# Minibinder design against a Streptomyces GGDEF protein

The target was a GGDEF domain-containing protein from Streptomyces, possibly just one domain of it. The site spanned helices, strands and loops, mixing hydrophobic and charged residues.

Target sequence: MGDSHTHGLAVLFFALRDFKAINTRFGHDAGDGVLVEVARRLGEAVRDGDTVARYGGDEFVVLADGLDAAGAHTAAVWMQDRIHLPIPLGDQTVRMHAGVGIAWAQCGTAPADILRAARGFSS

Starting 66-residue minibinder: MIEELRKELIKNGEKRLKERGEPFVRVIRRDGKLYFYVIFPDGTVYLEDENGNKISEEEAEALFAQ

Co-folded model of the target and the binder:
Amino acid sequence: MGDSHTHGLAVLFFALRDFKAINTRFGHDAGDGVLVEVARRLGEAVRDGDTVARYGGDEFVVLADGLDAAGAHTAAVWMQDRIHLPIPLGDQTVRMHAGVGIAWAQCGTAPADILRAARGFSS
Amino acid sequence: MIEELRKELIKNGEKRLKERGEPFVRVIRRDGKLYFYVIFPDGTVYLEDENGNKISEEEAEALFAQ
């Protein structure tokens, strides 16, 4: 159990399911548009001081300060639901599904280990 | 200490994408507006506002120098 002396930083790891199919069906420019929209939706859900960053072709990380365990899970579900809303793509829409994993960063833990833990739960 | 962990995680992400030859994308909130911060593997930096308007590397550096 983490305690208050670490001030736990919640690391939310999002991985888009089937993103390759978007590039295949609509081209890479459309795929880039989907990634930008996902980043925008995640950015709208965070506050100043929180971070949204792309960590791979279809992977995003949200670094959220000041959330307890219940708050982090609520935020993760909320963000996941935002990503699932239809994304405009020209005259059509597409729906993306994202897995989300949550880990808490503790002082002294290597960033790679924190991200690996969060990624391990994103399904 | 949380600020240090955040910086380490961001640096890790930048390194990962540079090694993959892919752009690193970060969302930045400044004065209530969202900006999309993009760092290419060659170190070139682009900033786009929430409306998709591109901001030059020089302007991006000025925004972060304040």

All structures were predicted, and every effect was computed from the modelled interface rather than measured. Substitutions and numbered positions refer to the binder; residues with three-letter names are the target's unless marked otherwise. Each trial was compared with the working design, the best so far.

## Trial 1

R26Q, V27D, L34A and F36P altered the binder's strands. Position 26 had grazed Thr51, 27 had touched Ala39 and paired with Val52's backbone, 34 had touched Gly43 and Glu44, and 36 Arg40. Predicted affinity was lower, with no reliable pose. A buried charge or a strand-breaking proline may have been responsible.

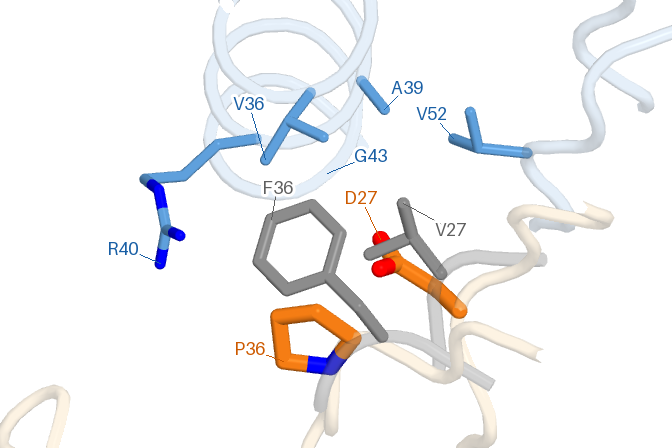
V27D and F36P near Ala39, Arg40 and Val52, with old side chains gray, new ones orange and target residues blue. In every panel, a dashed line is a polar contact in that particular model; the text follows the consensus of the predictions, so the two can differ.

## Trial 2

I2F, L17F, L34I and E50I replaced residues touching, respectively, Leu9 and Asp65, Arg54 to Gly56, Gly43 and Glu44, and Arg40. The modelled interaction got weaker. No dependable pose emerged to explain why.

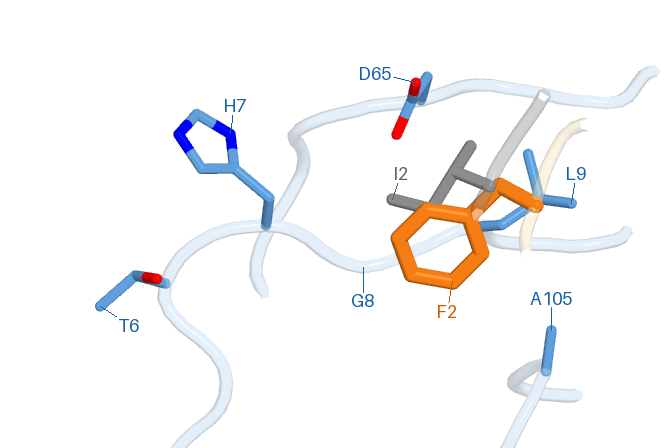
I2F near Leu9 and Asp65.

## Trial 3

L5V shortened a leucine against Leu9 and Ala105, while R29K replaced an arginine salt-bridged to Asp48. The pair was predicted to stabilize the complex and was kept. The valine touched Leu9, Leu63 and Pro111; the lysine hydrogen-bonded to the backbones of Gly43, Glu44 and Val46. Its charge plausibly suited the exposed carbonyls at this helix end.

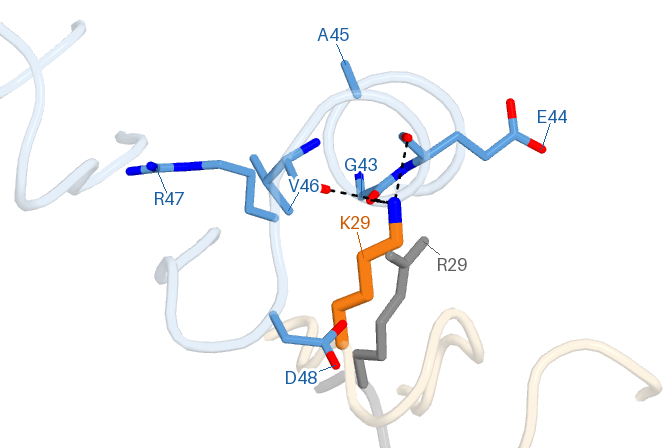
R29K beside Gly43, Glu44, Val46 and Asp48.

## Trial 4

G13S replaced a glycine barely reaching Tyr55, and P23I a proline whose backbone bonded to Arg54. Predicted affinity was higher, and both were carried forward. The serine rested on Tyr55, while the isoleucine kept the bond and reached Asp32. Added packing may have outweighed the loss of binder Arg16's salt bridge to Glu59.

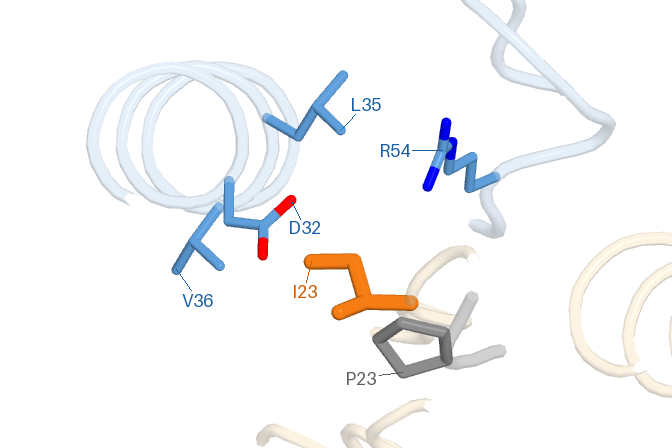
P23I near Asp32 and Arg54.

## Trial 5

V5L, I10V, S13G and L17Q changed the binder's first helix. Position 5 had occupied the hydrophobic patch around Leu63, 10 had grazed Ala53, 13 had touched Tyr55, and 17 Arg54 and Gly56. Predicted affinity was essentially unchanged, so the working design stayed. Positions 10, 13 and 17 lacked steady contacts, perhaps offset by new hydrogen bonds from binder Arg6 and Asn12.

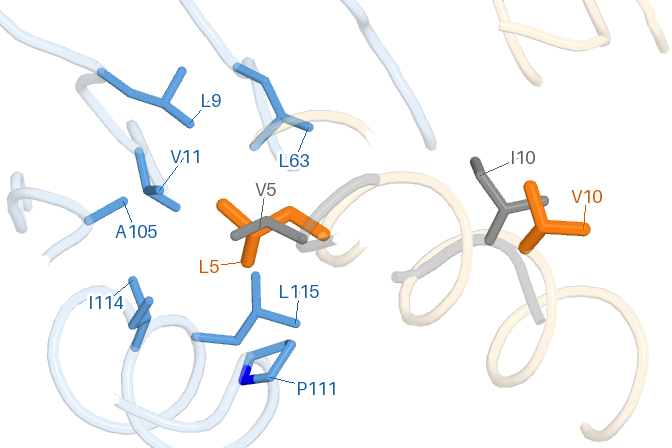
V5L and I10V, with Leu9, Leu63 and Pro111.

## Trial 6

M1Q, E22Q and F24R removed, respectively, a methionine against Ala105 to Cys107, a salt bridge to Arg54 and a ring on Ala53. The modelled interaction weakened. Both glutamines only brushed the target, and the arginine found no steady partner. Losing either the charge pair or hydrophobic packing could explain this.

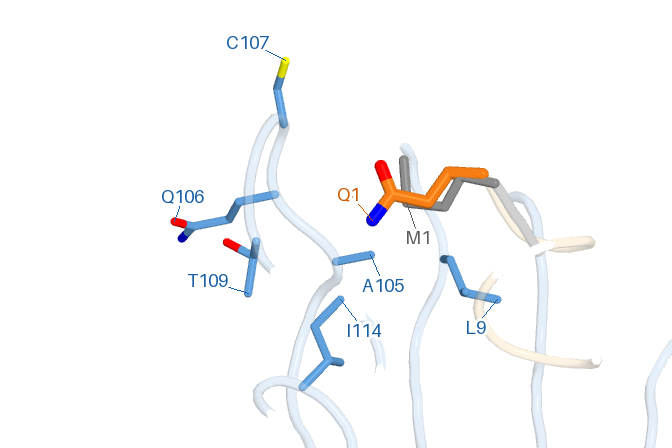
M1Q near Ala105, Gln106 and Cys107.

## Trial 7

L9I, I23Q, F36L and E50Q came together. Position 9 had nestled among Ala53, Tyr55, Val61, Leu63 and Leu115, 23 had touched Asp32, and 36 and 50 had met Arg40. Predicted affinity was much lower. The isoleucine lost Ala53, Tyr55 and Val61, suggesting that early branching fitted poorly, though the Asp32 and Arg40 contacts also faded.

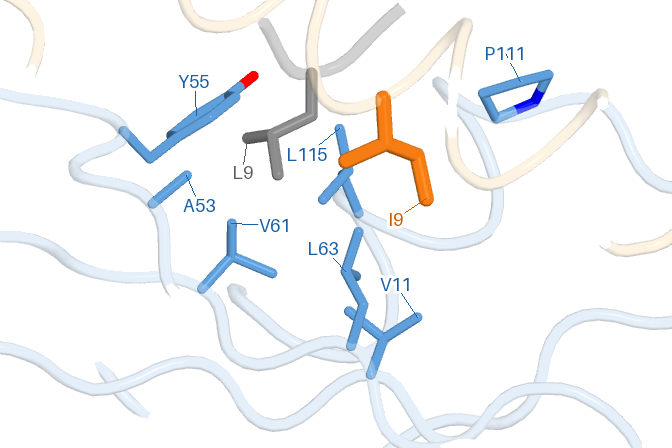
L9I among Ala53, Val61, Leu63 and Leu115.

## Trial 8

L17H, I23Y and F36E replaced hydrophobic residues lying against Arg54 and Gly56, Asp32, and Val36 and Arg40, respectively. They were predicted to destabilize the complex greatly, and no pose was trustworthy. Bulkier or more polar groups may have disrupted that packing.

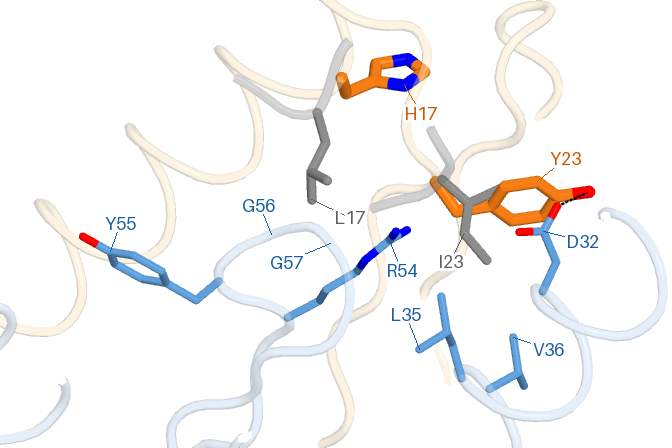
I23Y and L17H around Asp32, Arg54 and Gly56.

## Trial 9

L9F, F24Y, V25P and F36L altered the leucine beside Val61, a ring on Ala53, a valine paired with Arg54's backbone and a ring on Arg40. The modelled interaction got much weaker. Positions 9 and 24 kept their partners and the proline gained packing, but position 36 lost Arg40 and position 5 lost Leu63 and Leu115. Crowding or strand distortion was possible.

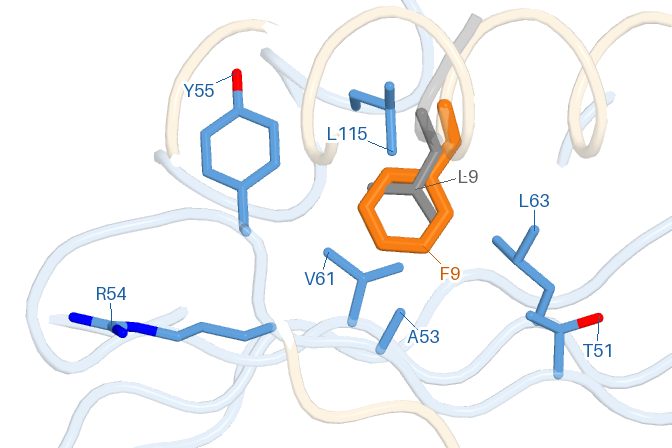
L9F among Ala53, Tyr55, Val61 and Leu63.

## Trial 10

I2E, E22V and V25P changed residues that had covered Leu9 and Leu63, salt-bridged Arg54 and paired with its backbone, respectively. Predicted affinity fell sharply, leaving no credible pose. Charge on a hydrophobic patch, the missing bridge and proline's absent backbone NH were all plausible causes.

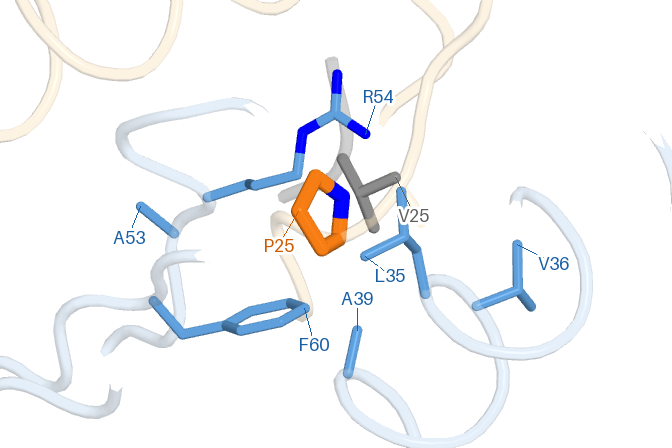
V25P near Leu35, Val36 and Arg54.

## Trial 11

E8D shortened a glutamate against Pro111 and Ala112; K29R replaced the lysine bonded to the backbones of Gly43, Glu44 and Val46. The modelled interaction held steady, and neither was adopted. The aspartate lost Ala112, while the arginine traded Gly43 for an Asp48 salt bridge. Either positive residue seemed workable here.

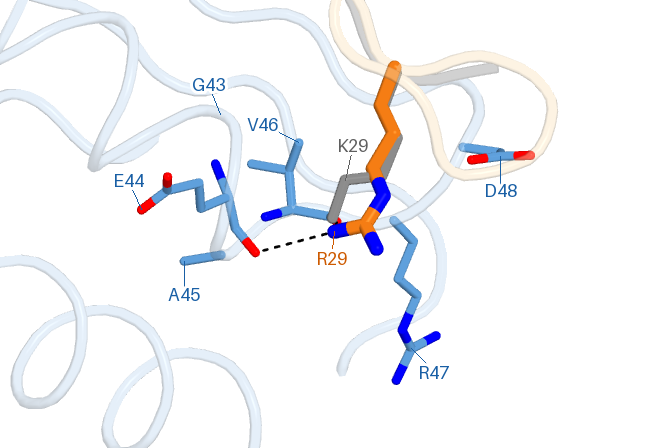
K29R beside Gly43, Val46 and Asp48.

## Trial 12

I2F, K11D, V25I and R26H came next. Position 2 had touched Leu9 and Leu63, 11 had no steady partner, 25 had paired with Arg54, and 26 had skimmed Ala53. The set was predicted to stabilize the complex and entered the working design. The isoleucine at 25 preserved pairing and added packing on Leu35, Val36 and Arg54, a plausible source of the gain. The phenylalanine kept position 2's partners, suggesting that I2F alone did not explain trial 2.

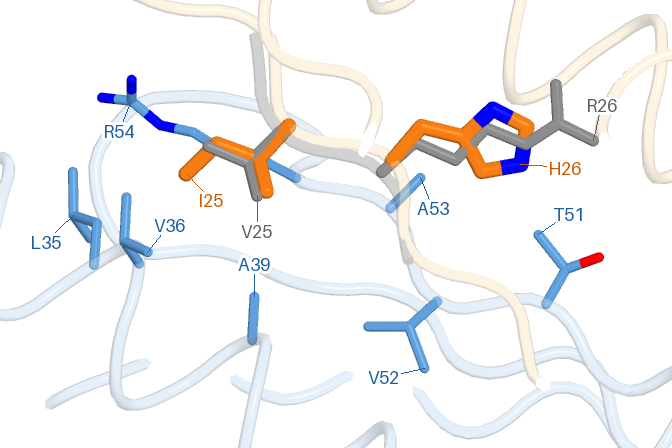
V25I and R26H near Leu35, Val36, Ala53 and Arg54.

## Trial 13

F24E, V27N and K29Q replaced a ring grazing Arg54, a valine on Ala39 and the lysine at the target's helix end. Predicted affinity was lower. The glutamate had no steady contact, the asparagine exchanged Ala39 for polar bonds, and the glutamine barely reached Gly49. The new bonds apparently could not replace the lost packing and lysine contacts.

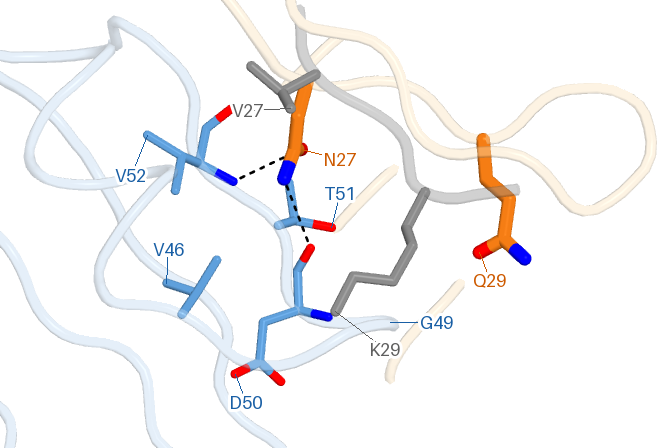
K29Q and V27N near Val46, Gly49 and Val52, with the old binder laid onto the new pose.

## Trial 14

L9N, E22P, I28L and L34A changed residues that had packed beside Val61, bridged to Arg54, grazed Asp50, and covered Gly43 and Glu44, respectively. The modelled interaction became far weaker, without a reliable pose. A polar amide probably suited the hydrophobic pocket poorly, though it was not tested alone.

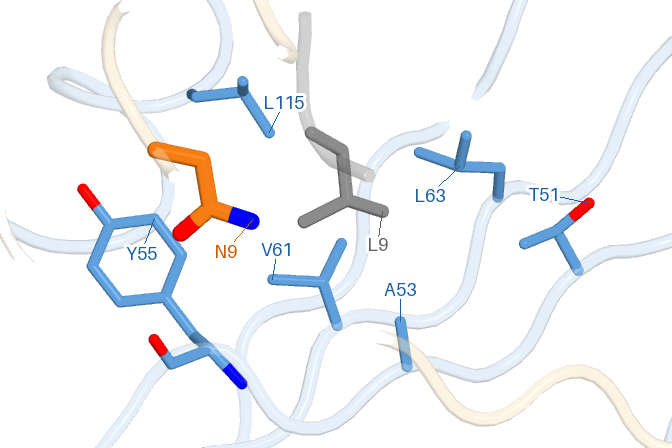
L9N near Ala53, Val61 and Leu63, with the variant laid onto the earlier design's pose.

## Trial 15

V5F enlarged the valine against Leu9, Leu63, Pro111 and Leu115; I25E put a charge where isoleucine had touched Leu35 and Val36. Predicted affinity was far lower. The ring reached more residues but lost Leu115, and the glutamate stayed against its hydrophobic neighbours. Crowding or charge burial may have outweighed the added contacts.

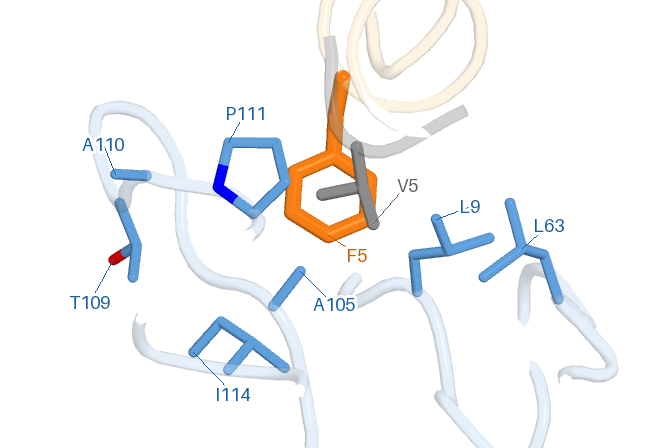
V5F among Leu9, Leu63, Pro111 and Ile114.

## Trial 16

V5L revisited that valine, alongside I28A, at a position grazing Asp50, and F40M, at one without steady contact. The modelled interaction got stronger, and all were kept. The leucine added Val11 to the valine's partners; the other two made no steady contacts. Better filling may have helped, but V5L had also appeared in the neutral trial 5, and indirect effects remained possible.

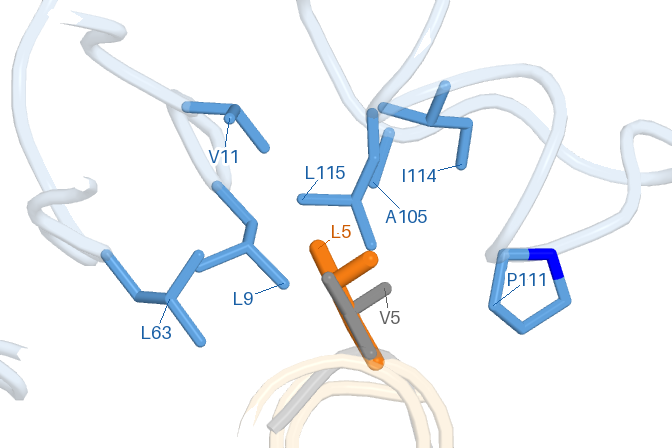
V5L among Leu9, Val11, Leu63 and Leu115.

## Trial 17

L5M replaced that leucine, and H26Y a histidine skimming Thr51 to Ala53. Predicted affinity hardly moved, so the working design stood. The methionine traded Val11 for Ala105 and Ile114, while the tyrosine rested on Thr51. The patch seemed to tolerate different aliphatic shapes.

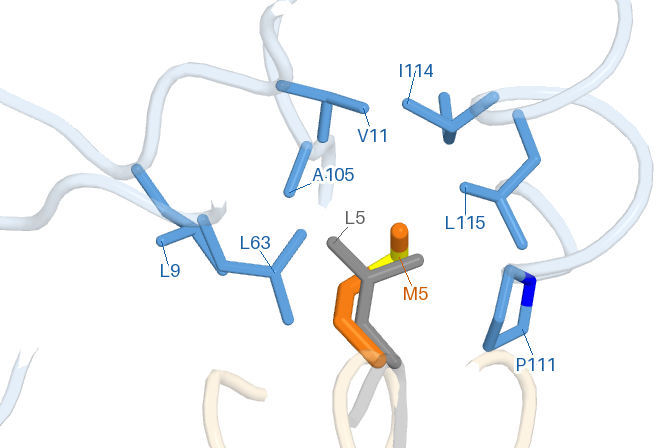
L5M among Val11, Leu63, Ala105 and Ile114.

## Trial 18

F2W, E22Q and L34Y altered residues touching Leu9 and Leu63, Arg54, and Gly43 and Glu44, respectively. They were predicted to destabilize the complex markedly. The tryptophan left Leu63 for Asp65 and the salt bridge vanished, losses that the tyrosine's new hydrogen bond to Glu44 apparently could not offset.

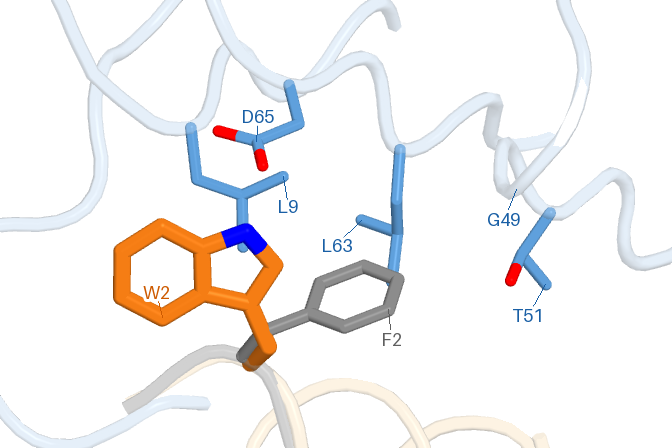
F2W near Leu9, Leu63 and Asp65.

## Final design

The best design came from trial 16, with a confidently modelled interface and much higher predicted affinity than the start. It carried I2F, K11D, G13S, P23I, V25I, R26H, I28A, R29K and F40M, with position 5 back at leucine.

Final sequence: MFEELRKELIDNSEKRLKERGEIFIHVAKRDGKLYFYVIMPDGTVYLEDENGNKISEEEAEALFAQ

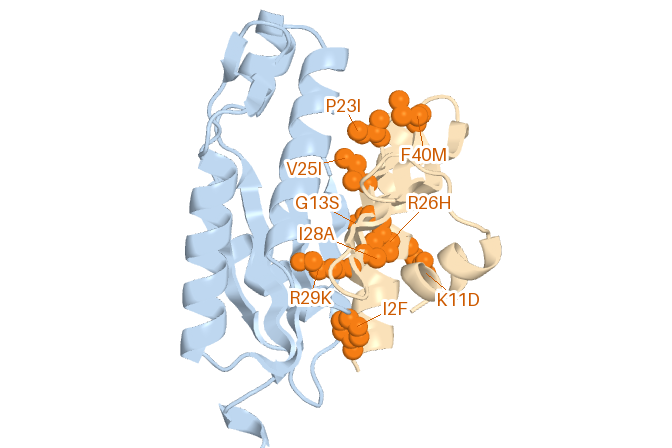
The final complex, with the target pale blue, the binder pale orange and side chains differing from the start as orange spheres.

## What the target wants

Substitutions always came in groups, so these preferences are inferences. The predictions favored a helix covering the hydrophobic patch formed by Leu9, Val61, Leu63 and Leu115, with phenylalanine or isoleucine at position 2, a medium aliphatic residue at 5 and leucine at 9.

They also favored a strand paired with Val52 and Arg54, carrying isoleucine at 25 and valine at 27, preceded by isoleucine at 23. Glutamate at 22 complemented Arg54, and lysine or arginine at 29 met the backbone around Val46. Leucine at 34 and phenylalanine at 36 covered the helix bearing Arg40 and Gly43.

Every variant replacing position 9, 22, 27, 34 or 36 had lower predicted affinity. The predictions also argued against strand prolines, charges on hydrophobic surfaces, phenylalanine at 5 and tryptophan at 2, even where such residues added contacts.